# Fitting a nanobody to a PemK/MazF family toxin

How can a binder cover greasy side chains when charged ones lie right beside them? This site, on a type II toxin-antitoxin system PemK/MazF family toxin from Bacteria candidate phyla, mixes leucines and isoleucines with lysines and a glutamate across strands, loops and a helix. Burying hydrocarbon is generally favorable, while burying a charge without a partner is costly.

Target sequence: MYEFGSIVLVPFPFTDLSSEKLRPAVIISSDSLKQDDIIVCFMTSKINRKAPNRMTLEKNKSTGLKTQSDVRFDKIATLSKKIILGELGKVDAELLNKNKRKFFGVFGFR

Starting nanobody (VHH): QVQLQESGGGLVQAGGSLRLSCAASGNISPNDVFGWYRQAPGKEREFVAAINSRGITAYADSVKGRFTISRDNAKNTVYLQMNSLKPEDTAVYYCASYLREYWGQGTQVTVSS

A model of the two together, with the target as the first chain:
């Protein structure tokens, strides 16, 4: 069951390098949409604490991450649930909500 | 623990085909994702293909349309069908378990021109 805050393993949909990787991504779309599609933010192991649109997650049993990783709120995609290779873990919904301005700040809405 | 054993590598002419097998044994997680990686001499190991327990697949762009990953859950075996092989596909191919972080010993694939 893929819900808001689920960390899922997906194929890398964008490559700026020659190599492709499986990447973790956090589901940010609402469970209430009840569609085959989800909206995710991709994650990277290349930590940048100075970047304004990032949230750092630790390696632990809850997240299922292999290494400390940043959620890239500026790396958004709509994906079919059918391409999800598996669920690694979850982000605490309270923690995501504490960082919601980092996501909203990516957009120009008033 | 999980053990992964690759087989099926060898020498093949360009345009030819090979089928790699990866036999998994031990305490296999039903939710694990299995995949194939390859490493050519002097290069970094790269992702080739992955498959989950429900048959959902992912491929590197360089092999999409030529390679097919499949899985036989009854035999705990993962396959990589490699068609239209090119010299740049020459590498040691490794089977891997993503969640358990196990790797096989590798099988050599050599594609001659």
């Amino acid at each position: 069951m893929y819900e808001f805050g689920s960390i899922v393993l997906v194929p890398f949909p964008f490559t700026d390098l020659s190599s492709e990787k499986l990447r973790p991504a956090v589901i940010i779309s609402s469970d209430s949409l009840k569609q085959d599609d989800i909206i995710v933010c991709f994650m990277t192991s290349k930590i940048n604490r100075k970047a304004p649109n990032r949230m750092t997650l630790e390696k632990n049993k809850s997240t299922g991450l292999k290494t400390q990783s940043d959620v890239r709120f500026d790396k958004i995609a709509t994906l079919s649930k059918k391409i999800i290779l598996g669920e690694l873990g979850k982000v605490d919904a309270e923690l995501l909500n504490k960082n919601k301005r980092k996501f909203f700040g990516v957009f120009g809405f008033r | 623990q999980v053990q992964l054993q690759e087989s099926g590598g060898g020498l093949v002419q360009a345009g030819g085909s090979l089928r790699l097998s990866c036999a998994a044994s031990g305490n296999i997680s039903p939710n694990d994702v299995f995949g194939w990686y390859r490493q050519a001499p002097g290069k970094e190991r790269e992702f080739v293909a992955a498959i989950n327990s429900r048959g959902i697949t992912a491929y590197a762009d360089s092999v999409k349309g030529r390679f097919t990953i499949s899985r036989d859950n009854a035999k705990n075996t993962v396959y990589l069908q490699m068609n239209s092989l090119k010299p740049e596909d020459t590498a040691v191919y490794y089977c891997a378990s993503y969640l358990r972080e196990y790797w096989g010993q590798g099988t050599q694939v050599t594609v001659s021109s």

All structures and effects on binding described here came from computer prediction, with nothing measured. Residues are numbered sequentially along each chain, not by an antibody scheme. Each trial was compared with the working design, the best found up to that point. Initially this was the starting nanobody, which could not be placed on the target with confidence.

## Trial 1: A50S, N52I and E101D

With A50S and N52I in CDR2 and E101D in CDR3, predicted binding was reduced. The replacements added a hydroxyl, exchanged an amide for hydrocarbon and shortened an acid. Neither design had a reliable pose, so contacts could not explain the loss.

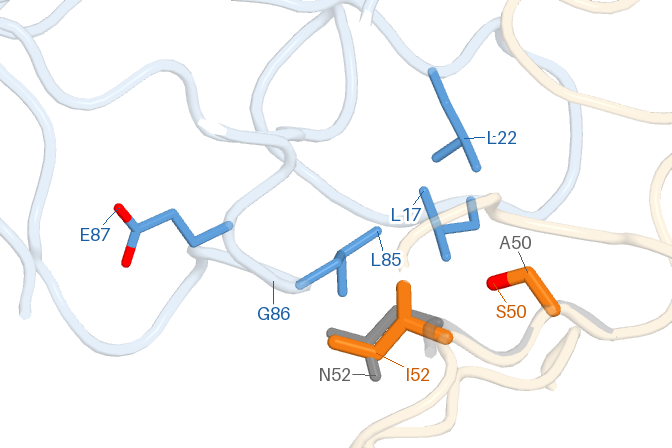
N52I and A50S near target L17, L22 and L85 to E87, with the old binder laid onto the new pose (old side chains gray, new ones orange, target residues blue). The close-ups each come from a single predicted structure, whose polar contacts are dashed; only those that persist from model to model count as bonds in the text.

## Trial 2: E101G

Removing the CDR3 glutamate side chain through E101G reduced predicted binding. The nanobody's placement remained uncertain, leaving no structural explanation, and the starting sequence was kept.

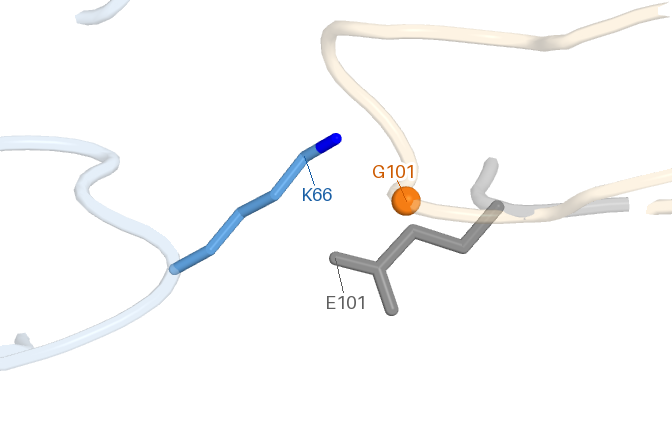
E101G beside target K66.

## Trial 3: Y98L

Y98L, in CDR3, greatly improved predicted binding and gave the new working design. A credible pose emerged, in which the new leucine grazed target L9 and L22. Such light contact hardly explained so large a gain. Possibly the tyrosine's ring and hydroxyl had kept the loop from settling against these nonpolar residues.

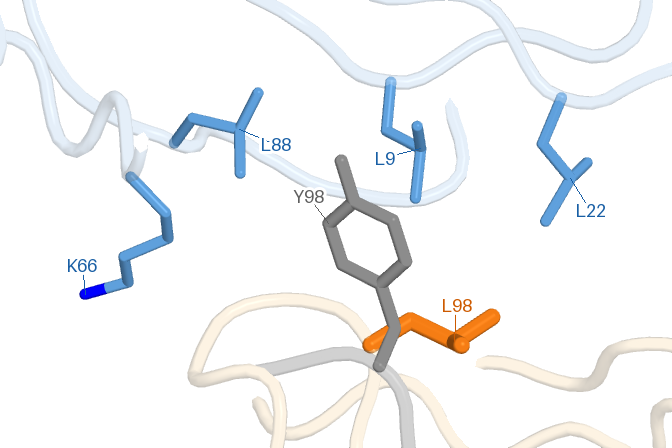
Y98L with target L9, L22, K66 and L88.

## Trial 4: L99R

Predicted binding was sharply reduced by L99R, at the next CDR3 position. The leucine had rested against target L9, G86 and L88, and with arginine no dependable pose remained. A long, charged side chain probably suited this nonpolar patch poorly.

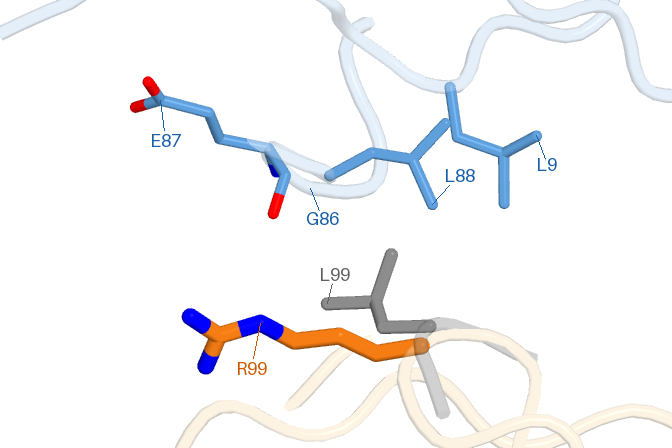
L99R laid onto the earlier design's pose, with target L9, G86, E87 and L88.

## Trial 5: Y59H

The CDR2 replacement Y59H left predicted binding essentially unchanged and was not adopted. Both rings only brushed target E20, suggesting that little depended on this position.

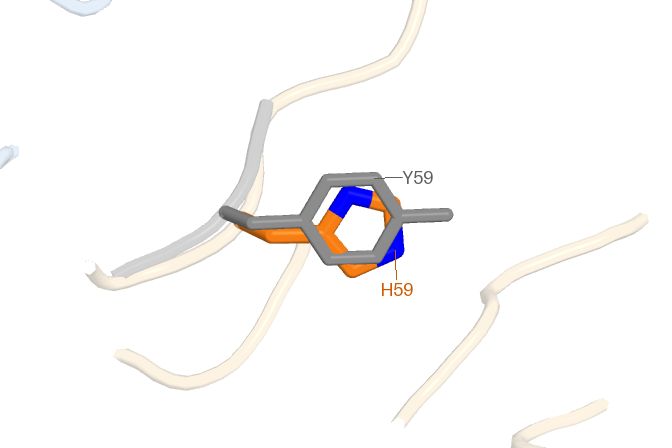
Y59H, with no target residue close enough to be drawn.

## Trial 6: L99P

With L99P in CDR3, predicted binding was greatly reduced. The leucine's packing against target L9, G86 and L88 gave way to an uncertain pose. Proline is nonpolar, but it is short, restricts the backbone and lacks an amide hydrogen. Together with the arginine result, this suggested that shape mattered here as well as polarity.

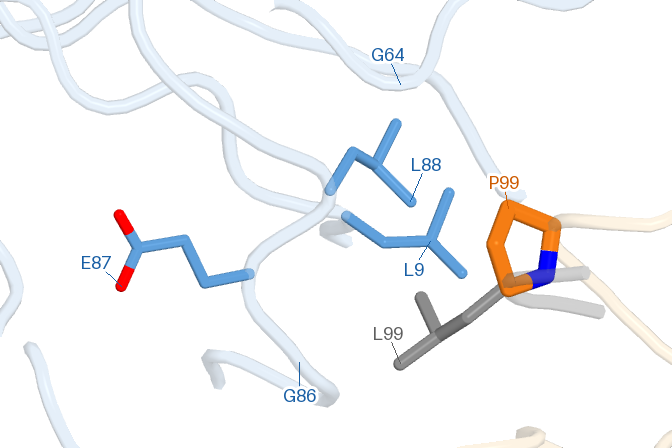
L99P with target L9, G64, G86, E87 and L88.

## Trial 7: V33I

V33I added one carbon in CDR1 and reduced predicted binding. Isoleucine lay against target L85 just as valine had, but binder L99 lost its packing with target L9 and L88. The extra bulk may have shifted the fit at the expense of CDR3, so valine stayed.

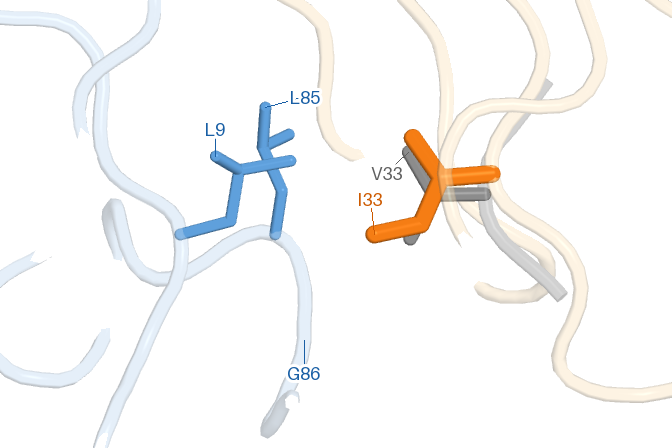
V33I with target L9, L85 and G86.

## Trial 8: R54K, I56L and A58F

Three CDR2 replacements, R54K, I56L and A58F, together improved predicted binding, and all entered the working design. Position 54 had no lasting target contact with either side chain. I56 had only skimmed target K82, I84 and L85, whereas L56 packed against I83 and L85. F58 kept alanine's contact with target P11 and also reached K21 and L22. In CDR3, L98 now sat firmly against target L9.

Broader nonpolar contact was a plausible cause, though this trial could not assign credit to any one replacement.

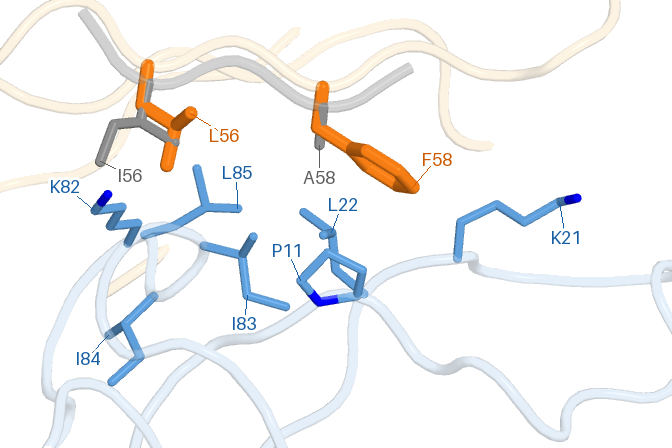
A58F and I56L with target P11, K21, L22 and K82 to L85.

## Trial 9: A50L, L56H and L99Y

Combining A50L and L56H in CDR2 with L99Y in CDR3 reduced predicted binding severely, and the pose became unreliable. A50 had lightly touched target L22, L56 had covered I83 and L85, and L99 had spanned L9 and G86 to L88. Crowding or the more polar rings could have been responsible, but the three effects could not be separated.

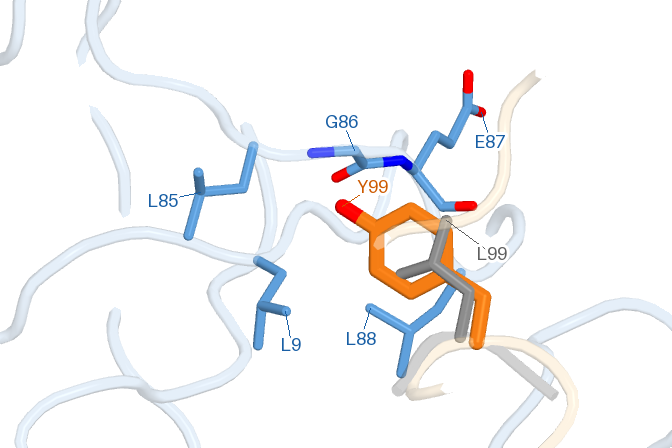
L99Y laid onto the earlier design's pose, with target L9 and L85 to L88.

## Trial 10: F58A

Predicted binding was about unchanged when F58A restored alanine in CDR2. Contact with target P11 survived, while packing against K21 and L22 disappeared. Elsewhere, binder K64 gained a salt bridge to target E20, which may have compensated. The ring thus appeared dispensable, although the working design kept it.

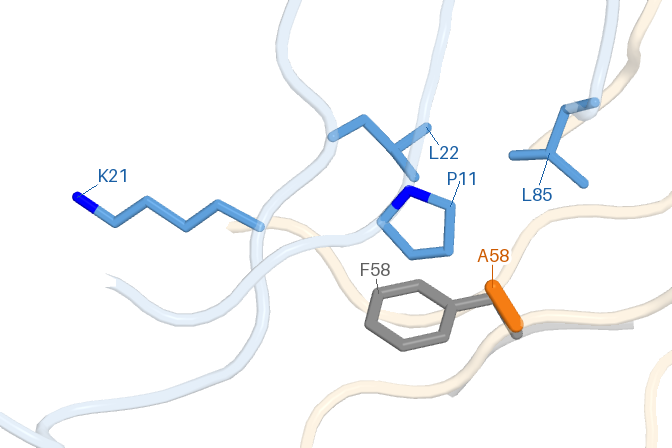
F58A with target P11, K21, L22 and L85.

## Trial 11: N52Y

N52Y, in CDR2, greatly reduced predicted binding. The asparagine had both packed against target L85 and formed a hydrogen bond to its backbone, and the tyrosine variant could not be placed reliably. A small amide can satisfy a backbone group at close range, a geometry that the much larger ring probably could not reproduce.

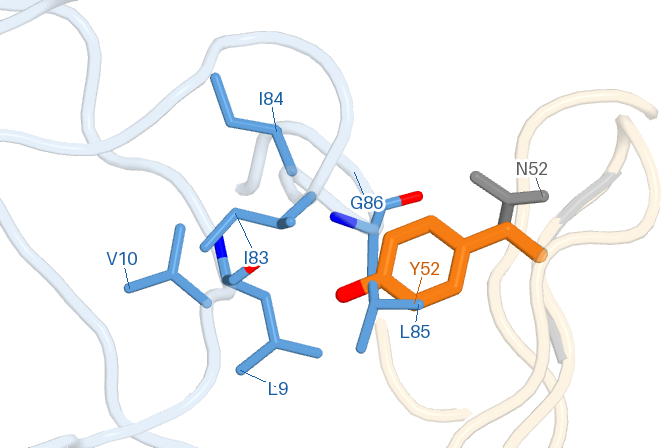
N52Y laid onto the earlier design's pose, with target L9, V10 and I83 to G86.

## Trial 12: L56R, L98F and L99G

Predicted binding was much reduced by L56R in CDR2 together with L98F and L99G in CDR3. The three leucines had covered target I83, L85, L9 and G86 to L88. Adding a charge, enlarging one side chain and removing another left no trustworthy pose, and no single replacement could be blamed.

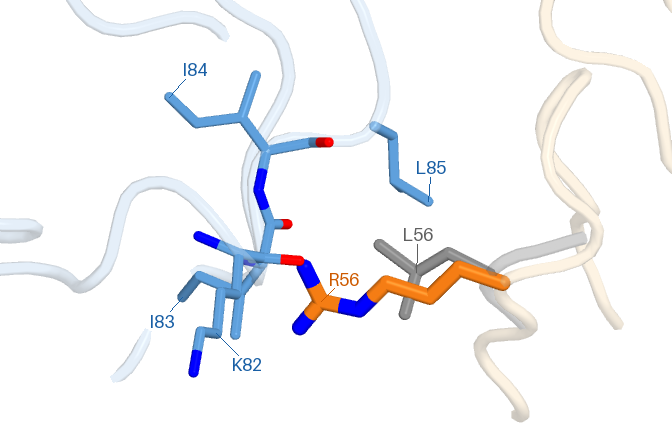
L56R laid onto the earlier design's pose, with target K82 to L85.

## Trial 13: R100K

After R100K in CDR3, predicted binding was practically unchanged, and arginine was retained. Each side chain made only glancing contact with target K66, so swapping one positive group for another presumably altered little.

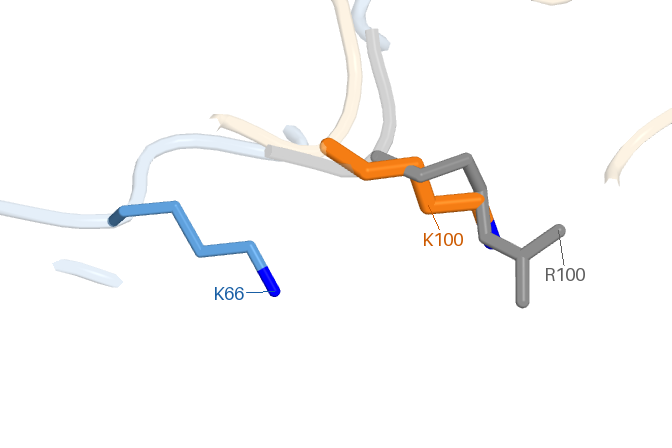
R100K beside target K66.

## Trial 14: L56K

L56K reduced predicted binding. The CDR2 lysine still lay against target L85 and gained a hydrogen bond to the backbone of K82, but it lost leucine's packing with I83. The polar contact apparently did not repay that loss, and a positive charge near the target's lysine may have added a cost.

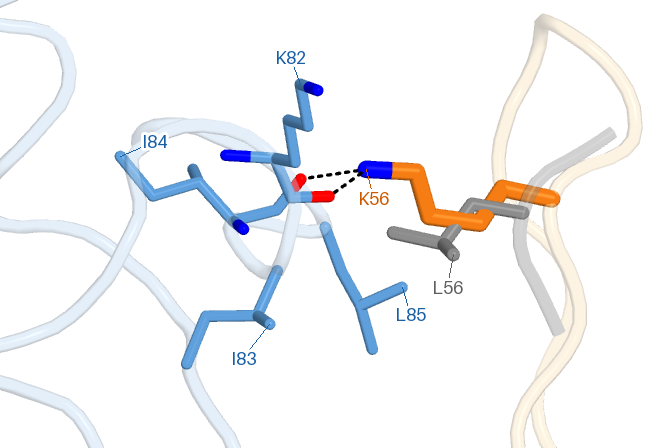
L56K with target K82, I83, I84 and L85.

## Trial 15: L56R

With L56R alone, predicted binding was reduced. Arginine hydrogen-bonded to the backbone of target K82 and packed against K82 and L85, but like lysine it gave up I83. Both results suggested that nonpolar contact with I83 was worth more than the hydrogen bond. The loss was smaller than in trial 12, implicating the CDR3 replacements in that larger drop.

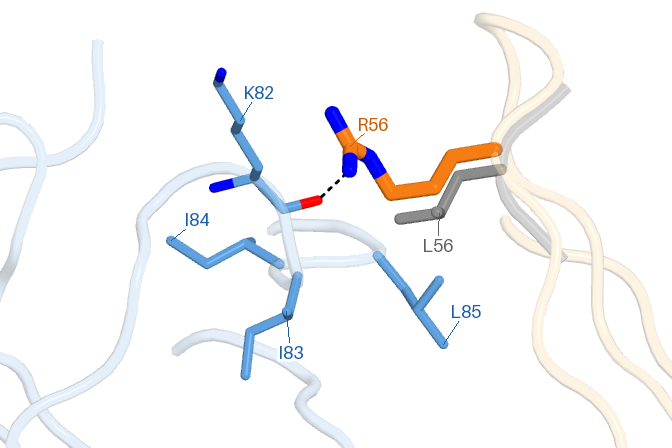
L56R with target K82, I83, I84 and L85.

## Trial 16: E101G

Made on the current working design, E101G improved predicted binding and was carried forward. The CDR3 glutamate had packed against target K66, whereas glycine scarcely touched it, and binder L99 gained a backbone hydrogen bond to K66. The smaller, more flexible residue may have let the loop adjust to form that bond.

The same replacement had reduced predicted binding in trial 2, before the nanobody had a settled pose. Its value evidently depended on the rest of the sequence.

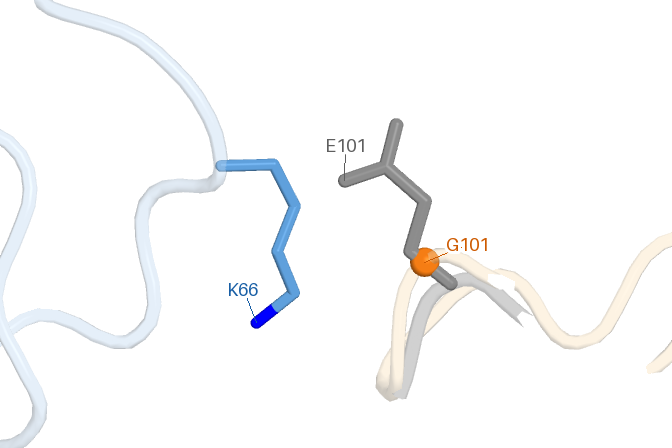
E101G beside target K66.

## Trial 17: L56G, F58Y and L99T

L56G and F58Y in CDR2, with L99T in CDR3, reduced predicted binding steeply and left the pose in doubt. L56 had covered target I83 and L85, F58 had met P11 and L22, and L99 had joined packing against L9 and G86 to L88 with its bond to K66. Losing two leucines was a likely cause, but the effects were not isolated, and the working design stood.

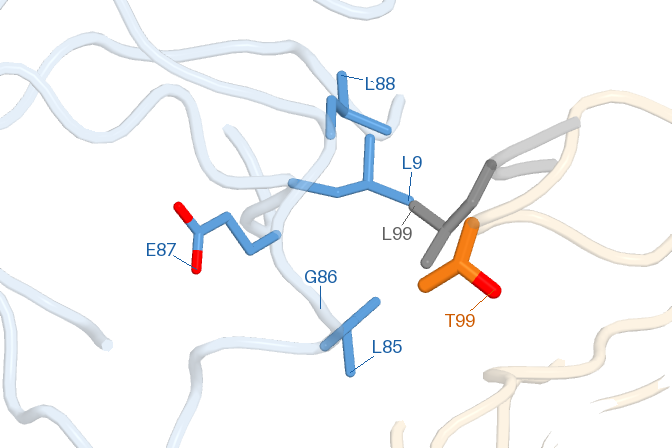
L99T laid onto the earlier design's pose, with target L9 and L85 to L88.

## What the target wants from a binder

The best design came from trial 16 and carried R54K, I56L, A58F, Y98L and E101G. Its predicted binding was greatly improved over the start, though the modelled interface was only moderately confident.

Final sequence: QVQLQESGGGLVQAGGSLRLSCAASGNISPNDVFGWYRQAPGKEREFVAAINSKGLTFYADSVKGRFTISRDNAKNTVYLQMNSLKPEDTAVYYCASLLRGYWGQGTQVTVSS

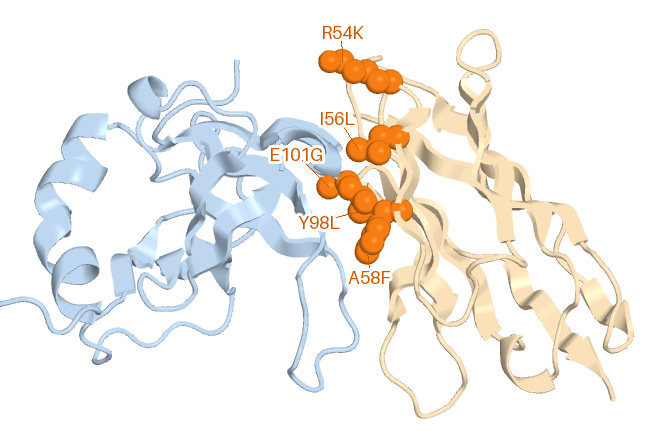
The whole final complex, with the target pale blue, the binder pale orange and side chains that differ from the start as orange spheres.

The predictions favored well-fitted aliphatic side chains over the target's nonpolar residues. In the binder, this meant leucine at 98 against target L9, leucine at 99 across L9 and G86 to L88, leucine at 56 against I83 and L85, and valine at 33 against L9 and L85. They also favored asparagine at 52, bonded to the backbone of target L85, and, once the pose was established, glycine at 101, which accompanied the bond from the binder's L99 backbone to target K66.

In the framework, binder F47 packed against target K21 and L22, while E44 and the backbone of R45 hydrogen-bonded to S19, though none of these was varied. Binder positions 58, 59 and 100 tolerated alanine, histidine and lysine, respectively. The predictions argued against positive charge at 56 or 99, proline at 99, tyrosine at 52 or 98, and even one extra carbon at 33.